A proline at the start of a helix, with aromatic side chains on the helical surface nearby, marked the binding site on the target, an RNA polymerase from Flavobacteriales (possibly a single domain of it). An 84-residue minibinder met this site with its second and third helices. All structures and binding effects here were computed, and only experiments could confirm them.

Target sequence: MIKSKEYHKTEKDIEDEAKQIKKSQKNPKDFAPLYNQYYLQIFKYVIKRVKDENDAAEITSDIFAKALFQIGKFKFKGFPFSSWLYRISSNEITDYYRKNQASKYVRVTEDQLNYLLDNAEDEIIIKSDKEEKFSQIITSLEILSDDDLELIELRFFENRSFKEIAEILNLTEGNARIKTHRSITKLKNNI

Starting binder: MSAEEVFERGLEVFERAAEVYAENYERIKREPGGRSIKKYDYIVEILEAAEEAFERGDDDFTKILANALKSFSRYHIEKIRRSQ

Backbone model:
């Protein structure tokens, strides 16, 4: 199940990142390592929510520009810097929907679908059982709202804590926990 | 928009910020802790970083820095005018 390596940091890694953030606050040229480290991760998050690839690239650029603009206000509150970036990303994507009079959209990628197949509650050993399970997962995903899909993505695919989900989506931790459990229950009940 | 176009638009806003800064410099230099001077210096560093990124052909980073330049410049102008 685990993509925890993308979010797993040693204490040294956390200290080094905090130092880089402080450098960026004093000299914007020192922002480049943070940009290089996180660009692909943020772009992947955006492209799942924005159909036009050119728009997704522009939104990603705007996210990092805004991150640099706001980096002087960044304070470690027990959240990774990446969770702060995801909050900016969520806000920019919401603004994109508003400007384009578009509804929220969360695409499930083939990789995410394969992840669900590999981590289904029942192990699938036989190909016919695997194909049946695959069809059930697709059907279940089709009935989930885009809000449900976003919670499932953050919890299962990004391996975020409920505290981080709350920060990213501007919810209370209690609401993040309740909403995520409901979304997971919907997914399980429709398999 | 191309990186060049984004950079030129950021530069236009920065040039307005530079004018406002210069017009108010006598007041600004008397501020405790040099807060507006430090903020302006940071904006100049963004401009320099954007120029360097543009010259080396790093279009994506140029756009990021140029958009940041624009945002900081607008904020700086507003702060200076509000403190009058």
């Amino acid at each position: 199940m685990i993509k925890s390596k993308e979010y797993h940091k040693t204490e040294k890694d956390i200290e080094d990142e905090a130092k880089q953030i402080k450098k960026s606050q004093k000299n914007p040229k020192d922002f480049a390592p943070l940009y290089n480290q996180y660009y692909l991760q943020i772009f992947k998050y955006v492209i799942k929510r924005v159909k036009d690839e050119n728009d997704a690239a522009e939104i990603t650029s705007d996210i990092f520009a805004k991150a640099l603009f706001q980096i002087g206000k960044f304070k470690f509150k027990g959240f990774p810097f990446s969770s702060w970036l995801y909050r900016i990303s969520s806000n920019e994507i919401t603004d994109y929907y508003r400007k384009n009079q578009a509804s929220k959209y969360v695409r499930v990628t083939e990789d995410q679908l394969n992840y669900l197949l590999d981590n289904a509650e029942d192990e699938i050993i036989i190909k016919s059982d695997k194909e049946e399970k695959f069809s059930q997962i697709i059907t279940s995903l089709e009935i989930l709202s885009d809000d449900d899909l976003e919670l499932i993505e953050l919890r299962f695919f990004e391996n975020r804590s409920f505290k981080e989900i709350a920060e990213i989506l501007n919810l209370t931790e209690g609401n993040a926990r309740i909403k995520t459990h409901r979304s997971i229950t919907k997914l399980k009940n429709n398999i | 928009m191309s990186a060049e176009e984004v950079f030129e638009r950021g530069l236009e806003v920065f040039e307005r910020a530079a004018e406002v800064y210069a017009e108010n410099y006598e007041r600004i230099k008397r501020e405790p802790g040099g807060r507006s001077i430090k903020k302006y210096d940071y904006i100049v560093e963004i401009l320099e970083a954007a120029e360097e990124a543009f010259e080396r052909g790093d279009d994506d980073f140029t756009k990021i820095l140029a958009n940041a330049l624009k945002s900081f410049s607008r904020y700086h102008i507003e702060k200076i005018r509000r403190s009058q």

Round 1 tested Tyr42→Phe in the binder's second helix. The tyrosine had hydrogen-bonded to the backbone of target Ser24 and lain against Gln25, Lys26, Asn27 and Pro28. Predicted binding was much weaker, and the variant could not be placed reliably. Phenylalanine lacks only the hydroxyl, so that hydrogen bond was probably an important anchor.

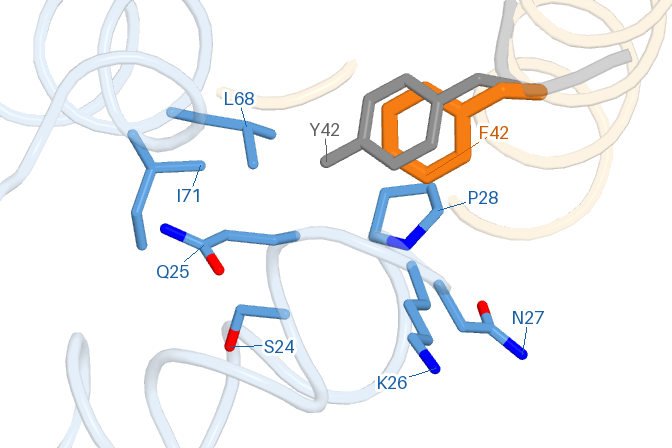
Tyr42→Phe overlaid on the earlier pose near target Ser24 to Pro28, with the old side chain gray, the new one orange and target residues blue. The close-ups each come from a single predicted structure, whose polar contacts are dashed; the text follows the consensus of the predictions, so the two can differ.

Round 2 combined Asp60→Leu and Ala68→Glu in the third helix. Asp60 had grazed target Tyr35 and Ser61, while Ala68 had rested on target Leu68. The pair was predicted to bind worse, with no dependable pose. A charged glutamate may have fitted poorly against leucine, but the two effects could not be separated.

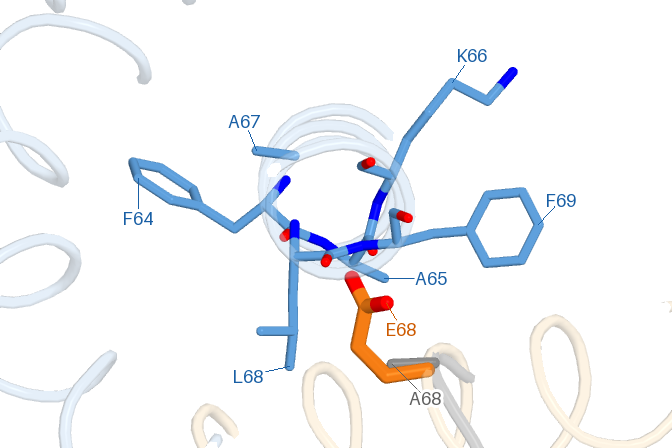
Ala68→Glu overlaid on the earlier pose beside target Phe64 to Phe69.

In round 3, Tyr75→Asp replaced a third-helix ring that had leaned on target Phe69. The modelled interaction got stronger, and the change was carried forward. Aspartate still touched Phe69 and made no new bond, so the contacts did not explain the gain.

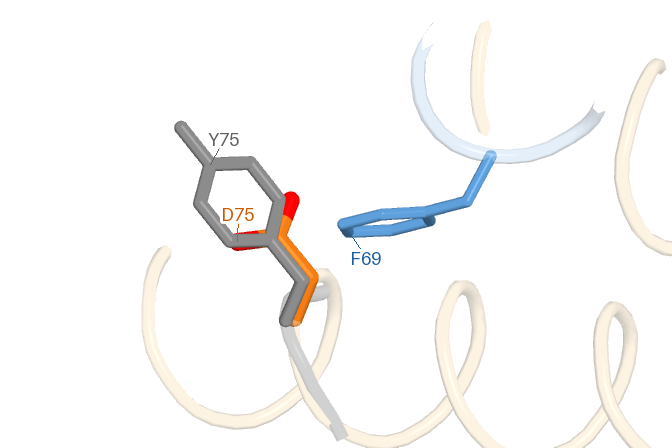
Tyr75→Asp next to target Phe69.

Round 4 revisited that contact with Phe69 through Asp75→Leu. Compared with the running best, the variant was predicted to bind far more weakly, and its placement was uncertain. Since aspartate outperformed both tyrosine and leucine, the position may suit a small, charged side chain better than a bulky, hydrophobic one.

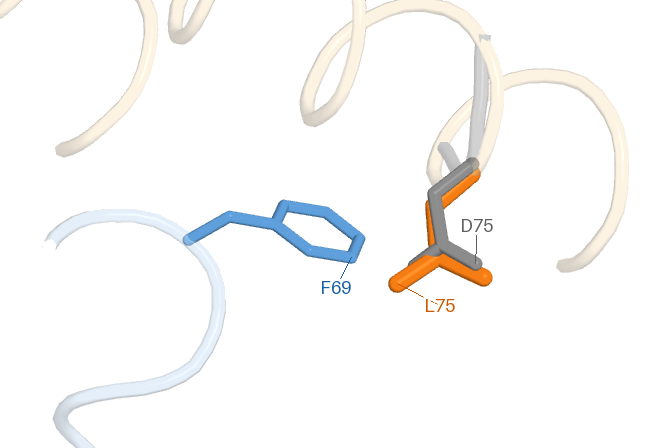
Asp75→Leu next to target Phe69.

Round 5 introduced Ile46→Lys in the second helix, where isoleucine had sat against target Pro28. This was predicted to be very harmful, and no convincing complex emerged. Proline offers a nonpolar ring, which a branched hydrocarbon probably covered better than a flexible, charged lysine.

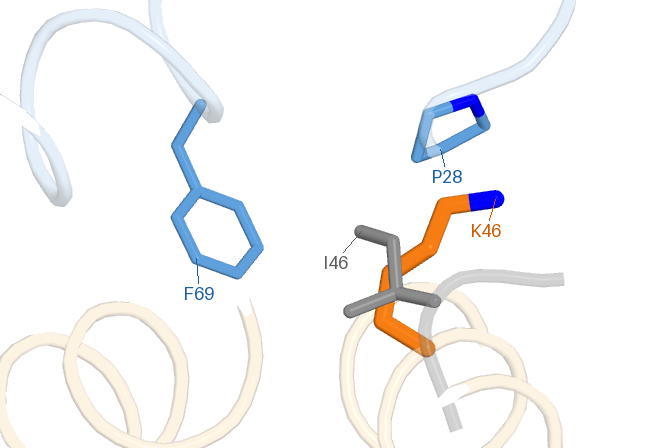
Ile46→Lys with target Pro28 and Phe69.

Round 6 paired Ile64→Arg with Asp75→Ala. Binder Ile64, in the third helix, had nestled among target Tyr35, Ser61, Phe64 and Ala65, and Asp75 had touched target Phe69. Predicted binding fell far below the running best, without a settled pose. Arginine may have been too long and charged for that partly aromatic surface, though losing the aspartate could also have contributed.

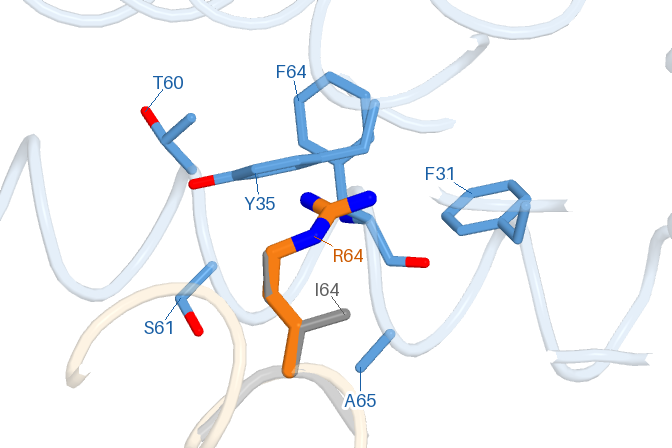
Ile64→Arg overlaid on the earlier pose among target Phe31, Tyr35, Ser61, Phe64 and Ala65.

With Tyr42→Val, round 7 returned to the residue that bonded to target Ser24 and covered Gln25 to Pro28. The variant was predicted to bind much worse and had no reliable placement. Valine, like phenylalanine, could not supply the hydrogen bond, and it also lacked the ring's reach.

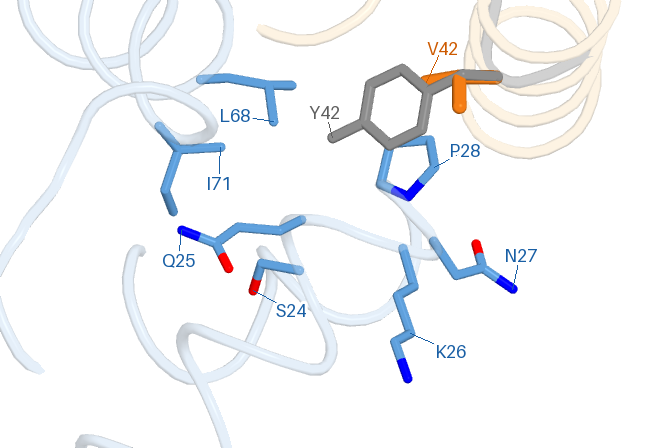
Tyr42→Val overlaid on the earlier pose near target Ser24 to Pro28.

Round 8 made Glu52→Ala in the second helix and Asn67→Gln in the third. Glu52 had formed a salt bridge with target Lys29, and Asn67 had brushed target Ser61, Asp62 and Ala65. The modelled interaction got weaker. Alanine held no lasting contact, and glutamine only skimmed Ala65. The lost salt bridge was a plausible cause, although neither change was tested alone.

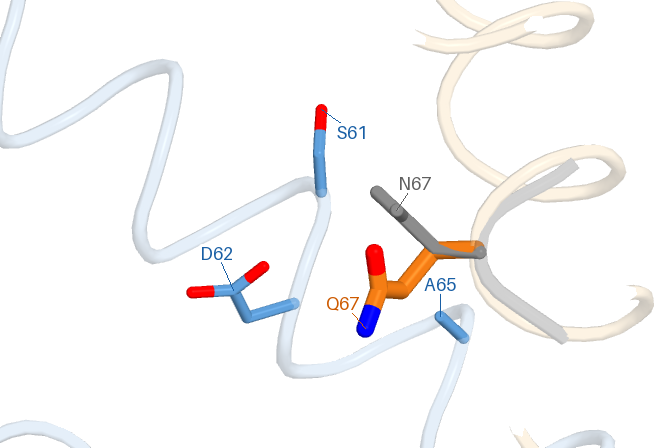
Asn67→Gln facing target Ser61, Asp62 and Ala65.

In round 9, Phe72→Ser altered a third-helix residue that had rested on target Leu68 and Phe69. Predicted binding was far weaker. Serine retained only the Phe69 contact. Elsewhere, binder Tyr42 lost touch with target Asn27, while binder Glu52 and Phe61 gained packing against target Lys29 and Phe31, respectively. Serine was probably too small and polar to cover the hydrophobic patch.

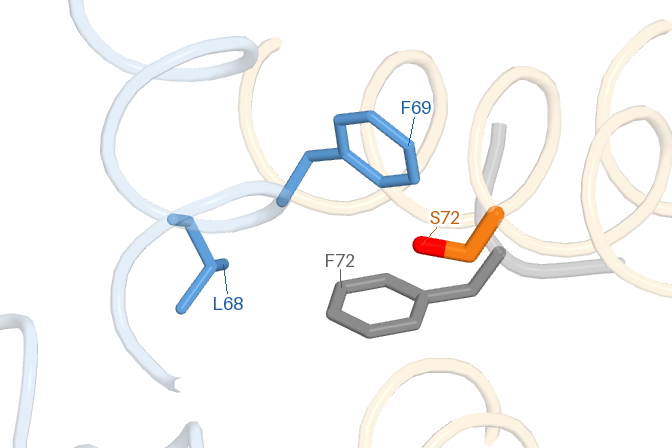
Phe72→Ser beside target Leu68 and Phe69.

Round 10 tested Phe61→Leu, where the binder's third helix had pressed a ring against target Ala32 and Tyr35. The change was predicted to be strongly harmful and left the pose unresolved. Leucine is also hydrophobic, so the position probably needed the broad, flat face of an aromatic ring.

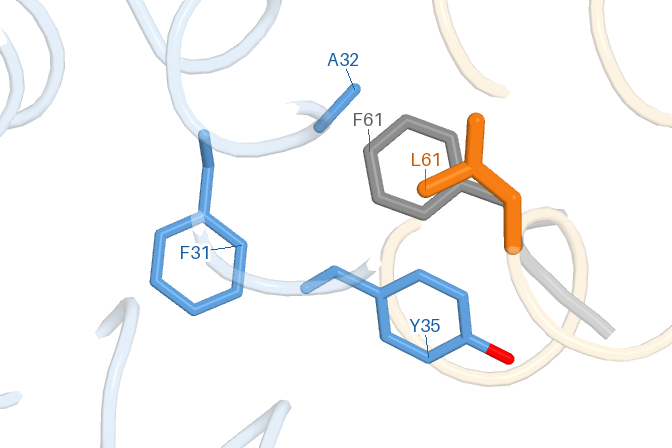
Phe61→Leu near target Phe31, Ala32 and Tyr35.

Round 11 applied Ile64→Thr to the binder residue lying among target Tyr35, Ser61, Phe64 and Ala65. The variant was predicted to bind more tightly and became the running best. Threonine kept the Tyr35 and Phe64 contacts, lost Ala65 and hydrogen-bonded to the backbone of Ser61. Nearby, binder Asp60 now touched and hydrogen-bonded to target Tyr39, and the backbone of binder Phe61 bonded to target Tyr35. Threonine's compact, branched shape and hydroxyl apparently suited a surface that mixed rings with polar groups.

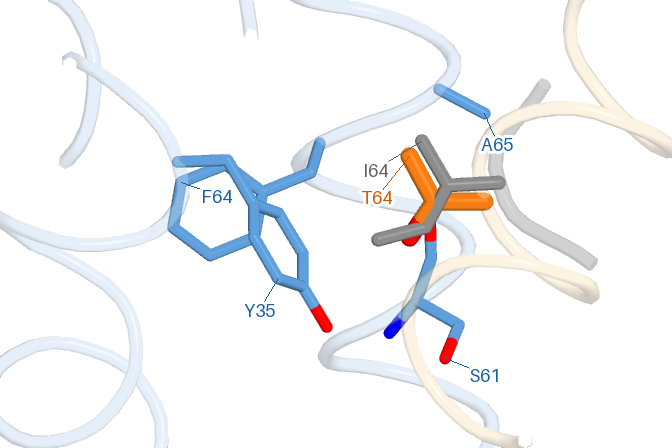
Ile64→Thr among target Tyr35, Ser61, Phe64 and Ala65.

Round 12 tried Phe72→Leu at the binder's contact with target Leu68 and Phe69. The modelled interaction got much weaker, and the binder's position was uncertain. Taken with the serine result, this suggested that ring size and shape mattered as well as hydrophobicity.

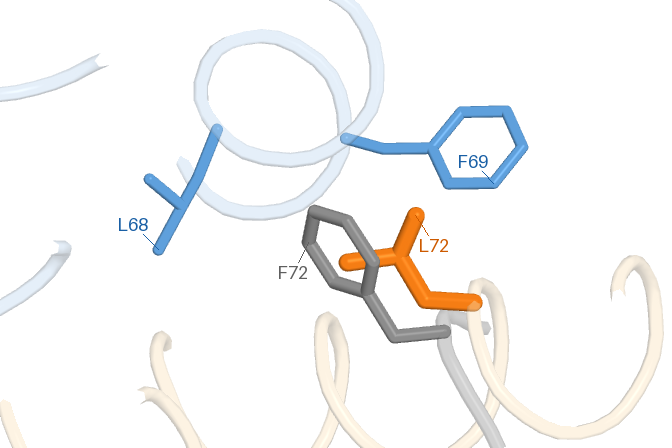
Phe72→Leu beside target Leu68 and Phe69.

In round 13, Phe72→Tyr added a hydroxyl to the same ring over target Leu68 and Phe69. This variant was predicted to bind far worse. Tyrosine hydrogen-bonded to the backbones of both residues and still touched Phe69, but no longer packed against Leu68. The new bonds apparently did not repay that loss, which all the more suggested a need for an unsubstituted ring.

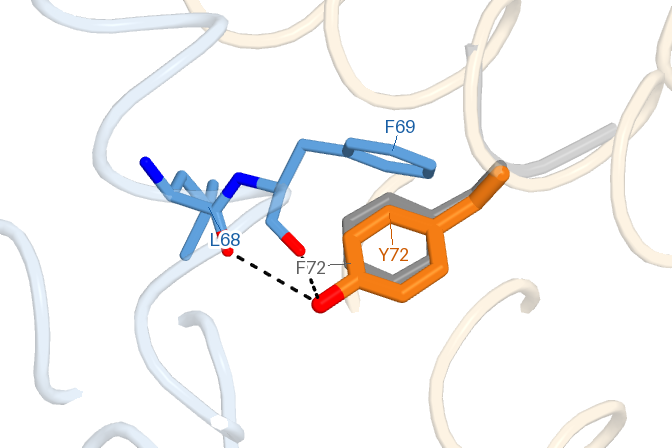
Phe72→Tyr beside target Leu68 and Phe69.

Round 14 made Glu45→Ile in the second helix. In the running best, this glutamate had lain against target Pro28 and formed a salt bridge with Lys29. Predicted binding was much weaker, and no trustworthy pose was found. Isoleucine could in principle contact the proline but could not pair with lysine, so the missing charge was the likely cause.

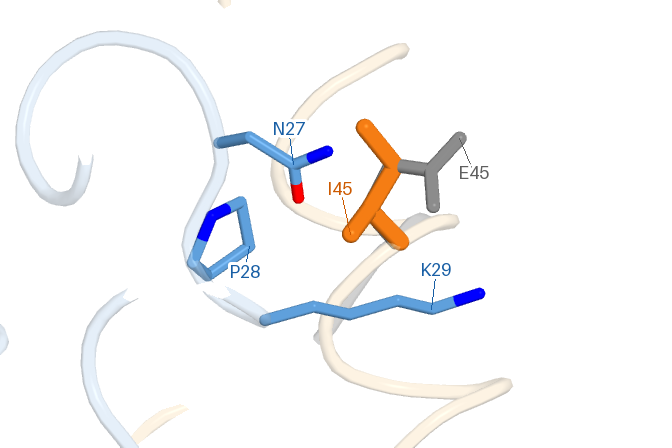
Glu45→Ile overlaid on the earlier pose near target Asn27, Pro28 and Lys29.

Round 15 combined Phe61→Tyr and Ser71→Tyr in the third helix. Phe61 had contacted target Ala32 and Tyr35, bonding to the latter through its backbone, and Ser71 had touched target Phe69. Together they were predicted to be helpful, and both were kept. Tyr61 preserved those contacts and added a hydrogen bond to the Ala32 backbone. Tyr71 hydrogen-bonded to target Asp62 and lay across Asp62, Ala65, Lys66 and Phe69. Binder Thr64 regained target Ala65, while binder Ala68 lost target Leu68. Wider coverage and extra hydrogen bonds could explain the gain, but neither tyrosine could be credited individually.

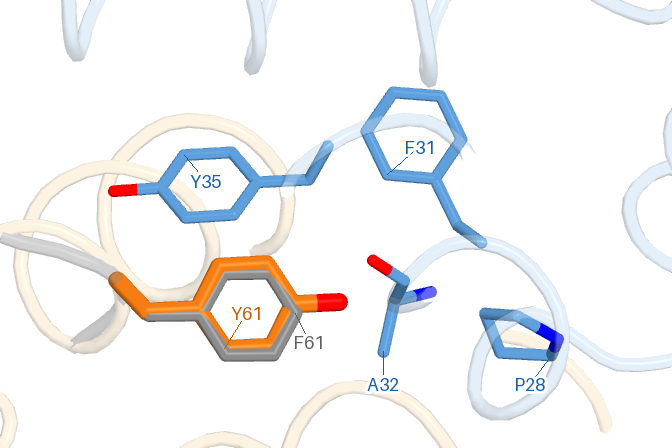
Phe61→Tyr near target Pro28, Phe31, Ala32 and Tyr35.

The best design overall carried Phe61→Tyr, Ile64→Thr, Ser71→Tyr and Tyr75→Asp. It was predicted to bind far better than the starting binder, with a confidently modelled interface.

Final binder: MSAEEVFERGLEVFERAAEVYAENYERIKREPGGRSIKKYDYIVEILEAAEEAFERGDDDYTKTLANALKYFSRDHIEKIRRSQ

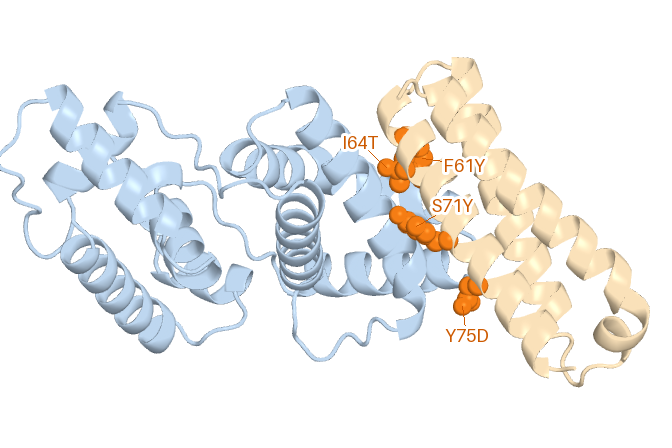
The final complex, with the target pale blue, the binder pale orange and side chains that differ from the start shown as orange spheres.

On the binder's second helix, the predictions favored tyrosine at position 42 to reach the backbone of target Ser24, a nonpolar side chain at 46 against target Pro28, and acidic residues facing target Lys29, most clearly at 45 and probably at 52. On the third helix, they favored an aromatic ring at 61 against target Ala32 and Tyr35, threonine at 64 to combine packing with a backbone hydrogen bond, phenylalanine at 72 over target Leu68 and Phe69, and aspartate at 75. Tyrosines at 61 and 71 were supported only as a pair.

The predictions disfavored removing the hydroxyl at binder position 42, adding one at 72, replacing the rings at 61 or 72 with smaller side chains, and placing lysine at 46 or hydrophobic residues at 45 or 75. Long, charged side chains at 64 and 68 also looked unsuitable, though each was tried only alongside another change.